Designing an antibody Fv against a flagella cluster protein

The chemical problem at this site is how to cover a surface rich in lysine and arginine. Their charged tips are costly to take out of water without a polar partner, while their long stems are greasy, and they sit among histidines, leucines and exposed backbone groups.

The target is a flagella cluster protein, or possibly one domain of it: METLGDGDGPIDVHDYRHGLKLLKETRETSHWANKRGYACPACGKPFEQLFISEKTDNTFTPSSVTPFCIRHEPDRILMFRH

The starting Fv is: VH: QVQLQESGPGLVKPSETLSLTCTVSGGSISNRYYEWGWIRQPPGKGLEWIGSIYYDGYTNYNPSLKSRVTISVDTSKNQFSLKMNSMTAADTAVYYCARDDDDYSYNPNGRVYEVKSYWGQGTLVTVSS VL: QSALTQPPSVSGAPGQRVAISCTGSSANIGASNYVHWYQQLPRTAPKLLIYGNSNRPSGVPDRFSGSQSGTSASLVITGLQPEDEADYFCQSLDAITLVDVFGTGTKVTVL

Backbone model:
């Protein structure tokens, strides 16, 4: 099982495009499906979806009790839904 | 150009295992931007995705078939294969292999399309005693 | 189970316009960026016709066009030609199960 990222610095999703499927994209946000089953860098478990946002403010409306992880990078956040 | 060709028996007895192989030519199966899939079409009916495999052996299966399907890859032969256990008359179909492009229209921002860009010609598998 | 819904058949005279609907759900067409379309001529394998909702691969005539809105997509053929008589299938990815979901298929008949 391969972990998303190498532990150093910001994650370059381009390196994982063969297993991260772009579902939706705006100027400041993107949603990705984890088809290959990469492990979350925060918790080590596979995630189902990845949300990336460059926006200052983000609002999430949970639809379930499914856990999620957040990685804060200098210019964006990454949210991993499990 | 890339070509895919299915091979295997056209007749399978009920309860037995179907085994098909897809041979890829004109391109390498060892490409991280492609999935290699199996899709079937019962006579006169629509298409059903069975599953896919990456070059390194990672698989995804249709949940409705997962309990009896195994897809495998042999990069040294540039081939991937389908095994389906417990065949019944309802499994009679044309079976296609296909290349699924994860980067069909690549650019600097990336692309993911799940595009079935190349298909084999198909092989009819009949389940009959 | 969750095939995308298409009309079983549509027909038109040469030169006319036909449209094929493809109806899915919030889990597939409504969540995915892309719907793809395939043309299947009689006794042949499907061939890619439209990708990413509206893009034509090289060699596909501009009388074929696609669009997506909400949980539905549409393929439109203008200037219908006899060689357009075929089965047409839509396809989308289910964003939750990661299953490739195909439409039920539409037979286009040229009168």
């Amino acid at each position: 099982m391969e972990t998303l990222g190498d532990g150093d610095g910001p994650i370059d999703v381009h390196d994982y495009r063969h297993g991260l499927k772009l579902l939706k994209e705006t100027r400041e946000t993107s949603h990705w499906a984890n088809k290959r089953g990469y492990a979350c860098p925060a918790c080590g478990k596979p995630f189902e979806q990845l949300f990336i946002s460059e926006k200052t403010d983000n609002t999430f409306t949970p639809s379930s009790v499914t856990p999620f992880c957040i990685r804060h990078e200098p210019d964006r956040i990454l949210m991993f839904r499990h | 150009q890339v070509q895919l060709q299915e091979s295997g028996p056209g007749l399978v007895k009920p309860s037995e295992t179907l085994s098909l192989t897809c041979t890829v030519s004109g391109g390498s199966i060892s490409n991280r931007y492609y999935e290699w899939g199996w899709i079937r079409q019962p006579p006169g009916k629509g298409l059903e995705w069975i599953g896919s495999i990456y070059y390194d052996g990672y698989t995804n299966y249709n949940p409705s078939l997962k309990s009896r399907v195994t897809i495998s890859v042999d990069t040294s032969k540039n081939q991937f294969s389908l095994k389906m256990n417990s065949m019944t008359a309802a499994d009679t179909a044309v079976y296609y292999c296909a290349r699924d492009d994860d980067d069909y229209s690549y650019n600097p921002n990336g692309r993911v399309y799940e595009v079935k860009s190349y298909w084999g010609q198909g092989t009819l598998v009949t389940v009959s005693s | 189970q969750s095939a995308l819904t298409q009309p079983p058949s549509v027909s038109g005279a040469p030169g006319q316009r036909v449209a094929i609907s493809c109806t899915g759900s919030s889990a597939n067409i409504g969540a995915s960026n892309y719907v793809h379309w395939y043309q299947q001529l009689p006794r042949t394998a499907p061939k890619l016709l439209i990708y990413g909702n509206s893009n034509r691969p090289s060699g596909v005539p501009d009388r074929f066009s696609g669009s997506q809105s909400g949980t539905s997509a549409s393929l439109v053929i203008t200037g219908l030609q006899p060689e357009d008589e075929a089965d047409y299938f839509c396809q989308s990815l289910d964003a939750i199960t990661l299953v490739d979901v195909f439409g039920t298929g539409t037979k286009v008949t040229v009168l």

Every structure and binding effect described here is computed rather than measured. Numbering is sequential along each chain. Binder residues carry a VH or VL label, and unlabelled residues belong to the target.

At the start, VH E35 and VH E114 form salt bridges with K35, VH D56 with R36, VH D102 with K21 and VH D103 with R17, while VL lies against the strand at L23 and K24. Each mutant is built on, and compared with, the best design so far, which I call the template.

VH D56L with VH N109S gives a poorer predicted binder. In the template, VH D56 in CDR-H2 pairs with R36, whereas VH N109 in CDR-H3 has no stable contact. The mutant cannot be placed reliably on the target, so its contacts are unknown, but removing the arginine's acidic partner is a plausible cost.

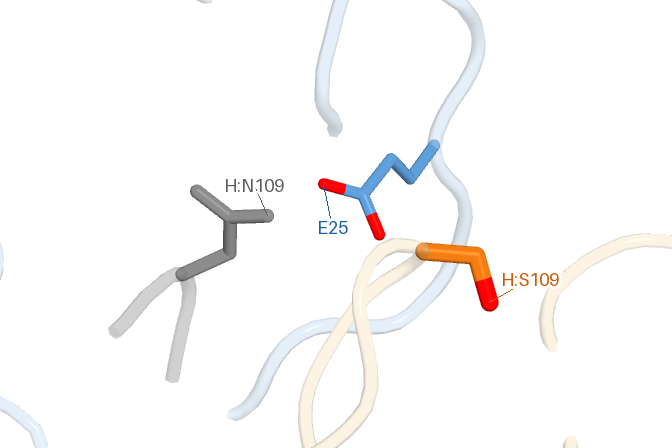
VH N109S is overlaid on the template's pose near target E25, with the old side chain gray, the new one orange and the target blue. Each close-up shows one of several predicted models, with close polar atoms joined by dashes; the text follows the consensus of the predictions, so the two can differ.

VH Y33A with VH Y54F is expected to enhance affinity, and this mutant becomes the template. In CDR-H1, VH Y33 rests against H18, which the alanine only grazes. In CDR-H2, VH Y54 hydrogen bonds to K21 and the H18 backbone, while phenylalanine, lacking the hydroxyl, lies against R36. Elsewhere, VH R32 gains a salt bridge to E2. A plain ring may suit the arginine's flat face and stem, but neither mutation is tested alone.

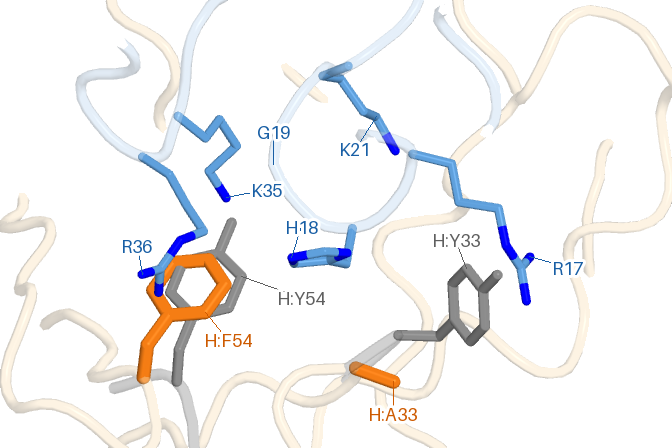
VH Y54F and VH Y33A are shown with target R17, H18, K21, K35 and R36.

With VH D56N and VH Y58D, predicted binding is greatly reduced. Both CDR-H2 residues engage R36 in the template, the aspartate by charge and the tyrosine by packing, and VH Y58 also hydrogen bonds to the G37 backbone. No trustworthy pose emerges. Moving the acid along the loop probably cannot replace the original salt bridge and the ring together.

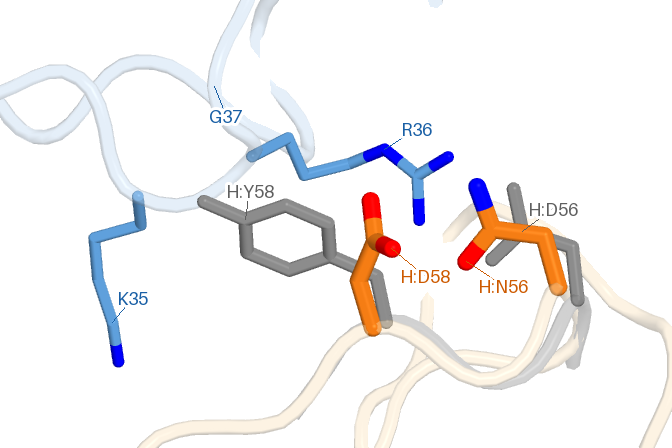
VH Y58D and VH D56N are overlaid on the template's pose beside target K35, R36 and G37.

The pair VH N60Q and VL S32F underperforms badly in silico. VH N60 in CDR-H2 touches K35 and hydrogen bonds to its backbone, while VL S32 in CDR-L1 just brushes L23 and K24. The new contacts are unresolved. A longer amide could overshoot the backbone, or the phenyl ring could crowd the strand.

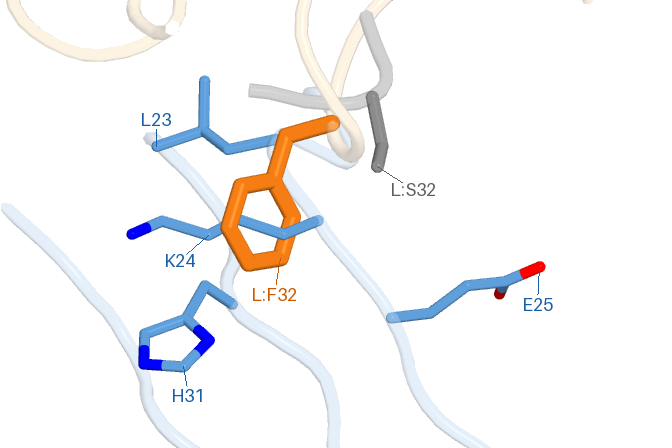
VL S32F is overlaid on the template's pose near target L23, K24, E25 and H31.

The mutant carrying VH A33Q and VL S32T is expected to be a weaker binder. Both positions go from glancing to closer contact: the glutamine meets H18 with packing and a backbone hydrogen bond, and the threonine touches L22 and bonds to the L23 backbone. These gains do not explain the result.

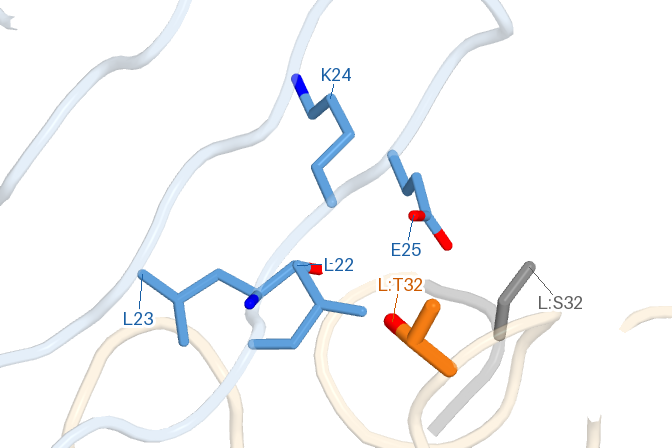
VL S32T is shown near target L22 to E25, with the template overlaid on the mutant's pose.

VH R32D with VL A31G leaves predicted binding about unchanged, so the template stays. VH R32 in CDR-H1 pairs with E2 and touches H18, while aspartate holds neither. The CDR-L1 glycine keeps only a faint contact with K24. New contacts to H18 from VH A33, VH Y34 and VH D102 may compensate, and the E2 salt bridge looks dispensable.

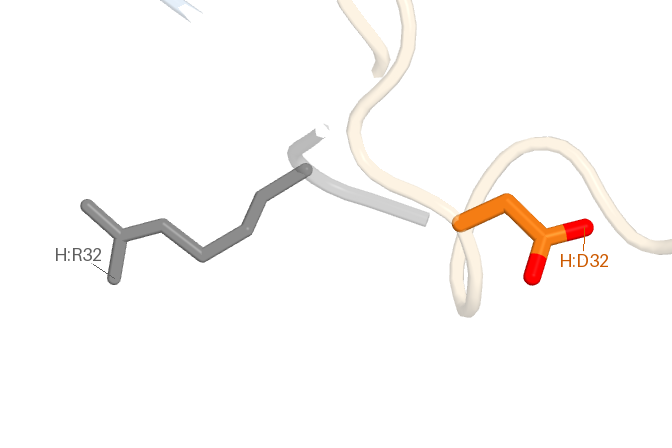
VH R32D is shown with the template overlaid on the mutant's pose and no target residue near enough to draw.

Combining VH F54I, VH G110N and VH V112Y is expected to reduce affinity. VH F54 lies against R36 in the template, and the two CDR-H3 positions have no lasting contact. The mutant's placement is uncertain. Branched isoleucine may cover the arginine less well than a ring, or the other mutations may disturb the shape of CDR-H3.

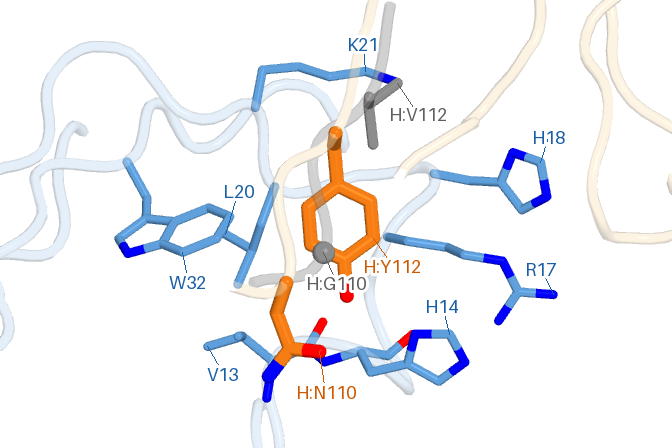
VH V112Y and VH G110N are shown with target residues including H14, R17, H18, K21 and W32.

VH A33S with VH F54L makes a much poorer predicted binder. The alanine being replaced hardly reaches H18, whereas the phenylalanine covers R36. With no dependable model of the new complex, I can only suspect that an aliphatic side chain is again a poor substitute for the ring.

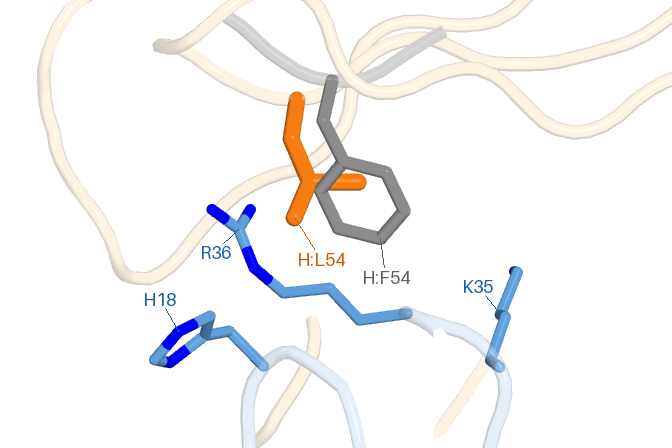
VH F54L is shown with target H18, K35 and R36.

For VH Y55W, VH N60E and VH P108Y together, predicted binding is sharply reduced. In the template, VH Y55 skims R36, VH N60 holds the K35 backbone and VH P108 makes no regular contact. The mutant has no well-defined pose. Glutamate looks attractive beside a lysine, but its charged side chain cannot donate a hydrogen bond as asparagine can. That may matter, as may the added aromatic bulk.

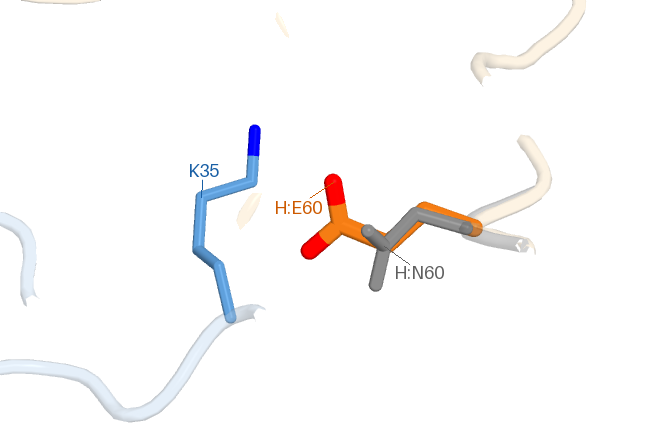
VH N60E is overlaid on the template's pose beside target K35.

VH A33Y with VH D56E underperforms in silico. The restored tyrosine leans on H18 again and the glutamate keeps the salt bridge to R36, while VH E114 loses its packing against K35. The contacts offer no clear cause, though the longer acid may pay more to hold the same pairing.

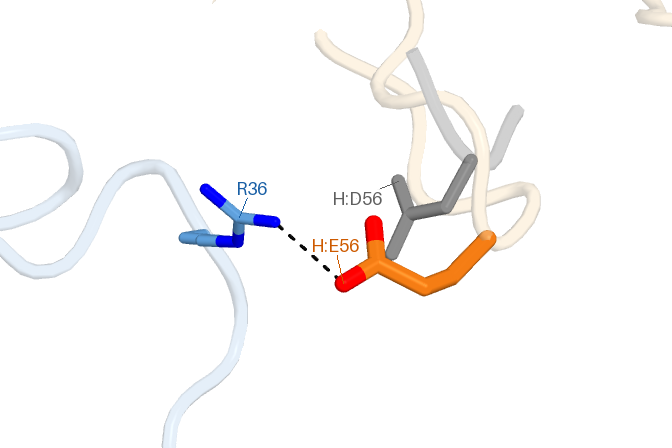
VH D56E is shown with target R36.

After VH R32Y and VL L98I, predicted binding is essentially the same, and neither is kept. The tyrosine retains contact with H18 but gives up the E2 salt bridge. In CDR-L3, the leucine touches target A33, and isoleucine touches both that residue and K35. A similar hydrophobic side chain appears acceptable there.

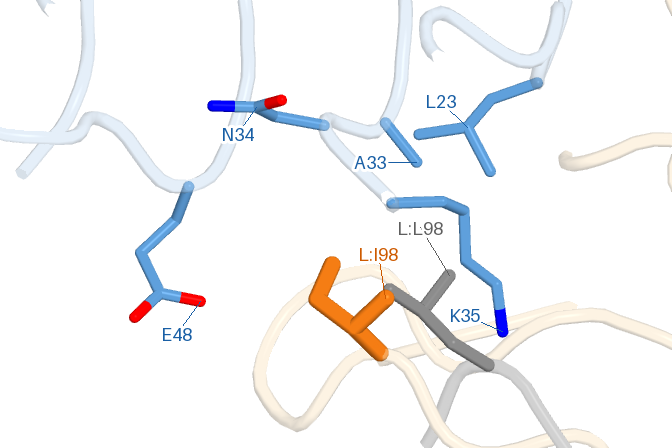
VL L98I is shown with target L23, A33, N34, K35 and E48.

VH R32P with VH D100Q outperforms the template in silico and replaces it. Proline drops the E2 salt bridge and only brushes H18, while the CDR-H3 glutamine just reaches K21, where aspartate had no steady partner. The pose shifts: VH E35 gains packing against K35, VH D102 against K21, and VH Y104 bonds to the V13 backbone, as VH E114 lets go of K35. The benefit may come from this reseating more than from either new side chain's contacts.

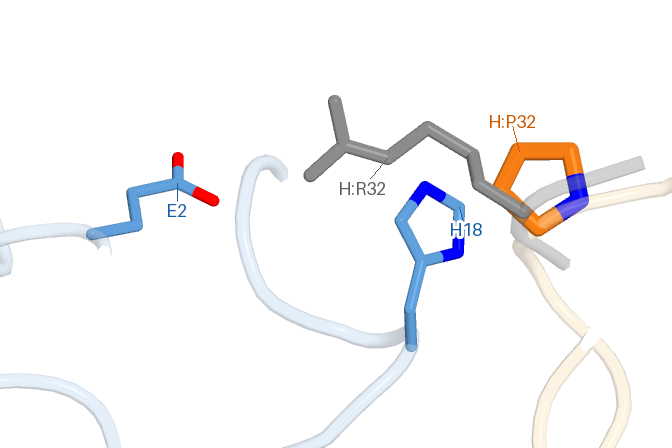
VH R32P is shown with target E2 and H18.

VH N60W with VL A31Y yields a poorer predicted binder. Tryptophan lies against K35 but loses the asparagine's hydrogen bond to its backbone. The VL tyrosine keeps the alanine's backbone bond to K24, adds packing against K24 and H31, and bonds to Q49. Meanwhile VL N33 and VL A95 lose their packing against L23. The losses at K35 and L23 may outweigh the additions.

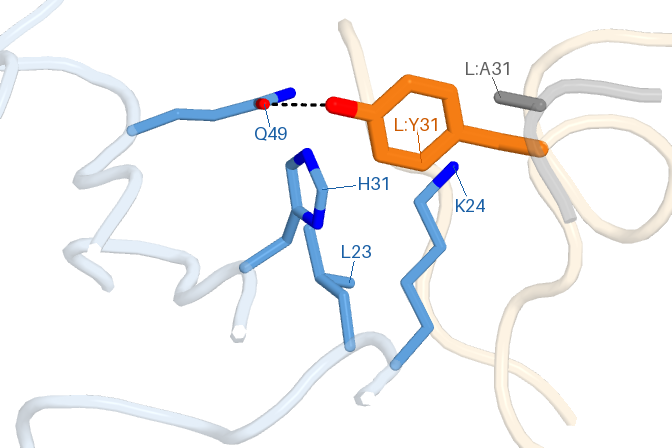
VL A31Y is shown with target L23, K24, H31 and Q49.

The mutant with VH N31S, VH A33Y and VL I29V is expected to be a much stronger binder, and all three are carried forward. VH position 31 and VL position 29 have no stable target contact before or after. VH A33, which in this template packs against H18 and makes a backbone hydrogen bond to it, gives way to a tyrosine lying on R17, and VL L93 regains contact with K21. Since VH A33Y also appears in an earlier losing mutant, any benefit probably depends on the shifted pose or the accompanying mutations.

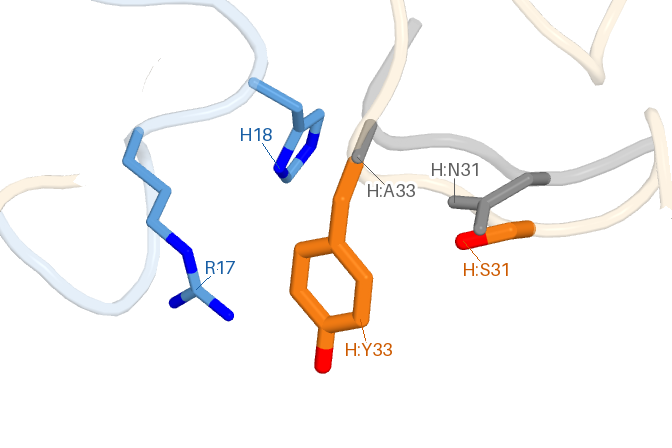
VH A33Y and VH N31S are shown with target R17 and H18.

Together, VH F54Y, VH Y104Q and VL L98D are expected to reduce affinity greatly. In the template, VH F54 packs against H18 and R36, VH Y104 against L22 and W32, and VL L98 against K35. The mutant cannot be positioned with confidence. Each mutation makes a packing residue more polar, which likely costs nonpolar contact, even where it puts an acid near a lysine.

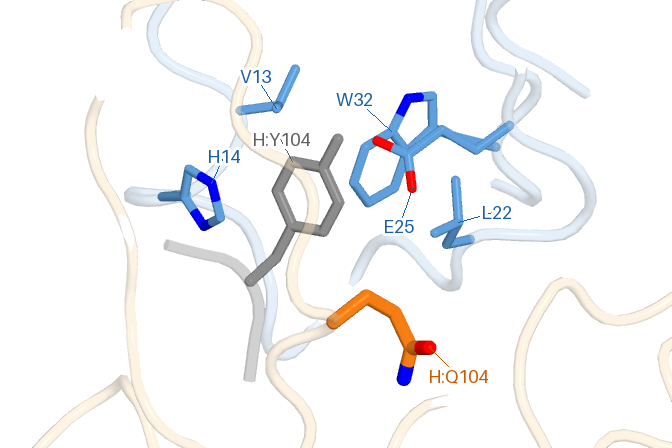
VH Y104Q is shown with target V13, H14, L22, E25 and W32.

The best design overall, a far better predicted binder than the start, carries VH N31S, VH R32P, VH Y54F, VH D100Q and VL I29V: VH: QVQLQESGPGLVKPSETLSLTCTVSGGSISSPYYEWGWIRQPPGKGLEWIGSIFYDGYTNYNPSLKSRVTISVDTSKNQFSLKMNSMTAADTAVYYCARQDDDYSYNPNGRVYEVKSYWGQGTLVTVSS VL: QSALTQPPSVSGAPGQRVAISCTGSSANVGASNYVHWYQQLPRTAPKLLIYGNSNRPSGVPDRFSGSQSGTSASLVITGLQPEDEADYFCQSLDAITLVDVFGTGTKVTVL

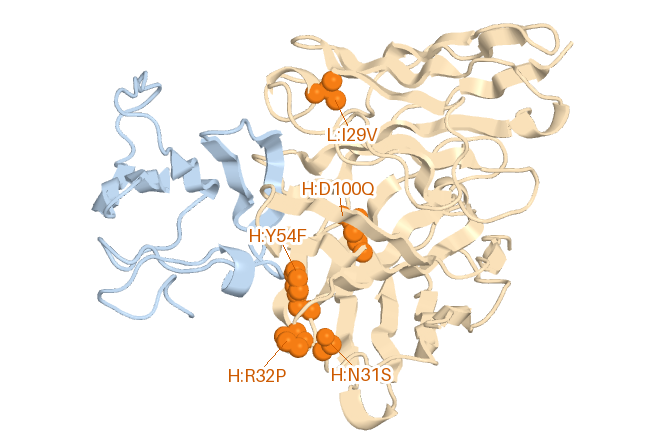
The final complex is shown with the target pale blue, the binder pale orange and side chains that differ from the start as orange spheres.

The predictions favor a binder that both pairs with this target's charges and covers the stems beneath them. In the confidently modelled final complex, the acids are VH E35 for K21 and K35, VH D102 for K21, VL D100 for K35 and VH D56 for R36, while VH R111 answers E25. Aromatic rings supply cover, with VH F54 and VH Y58 on R36, VH Y33 on R17 and VH Y104 on L22 and W32. VL L93 and VL L98 provide aliphatic contact with K35. Hydrogen bonds involving backbone link VH N60 to K35, VH Y58 to G37, VL A31 to K24 and VL Y34 to L23.

Because the mutations come in groups, preferences at single positions remain inferences. They point to phenylalanine at VH 54, aspartate at VH 56, tyrosine at VH 58, asparagine at VH 60 and a hydrophobic residue at VL 98, while VH 32 tolerates variety. The predictions argue against removing the CDR-H2 rings, enlarging VH 60, making packing residues polar, or assuming that an extra contact or a nearby opposite charge must help.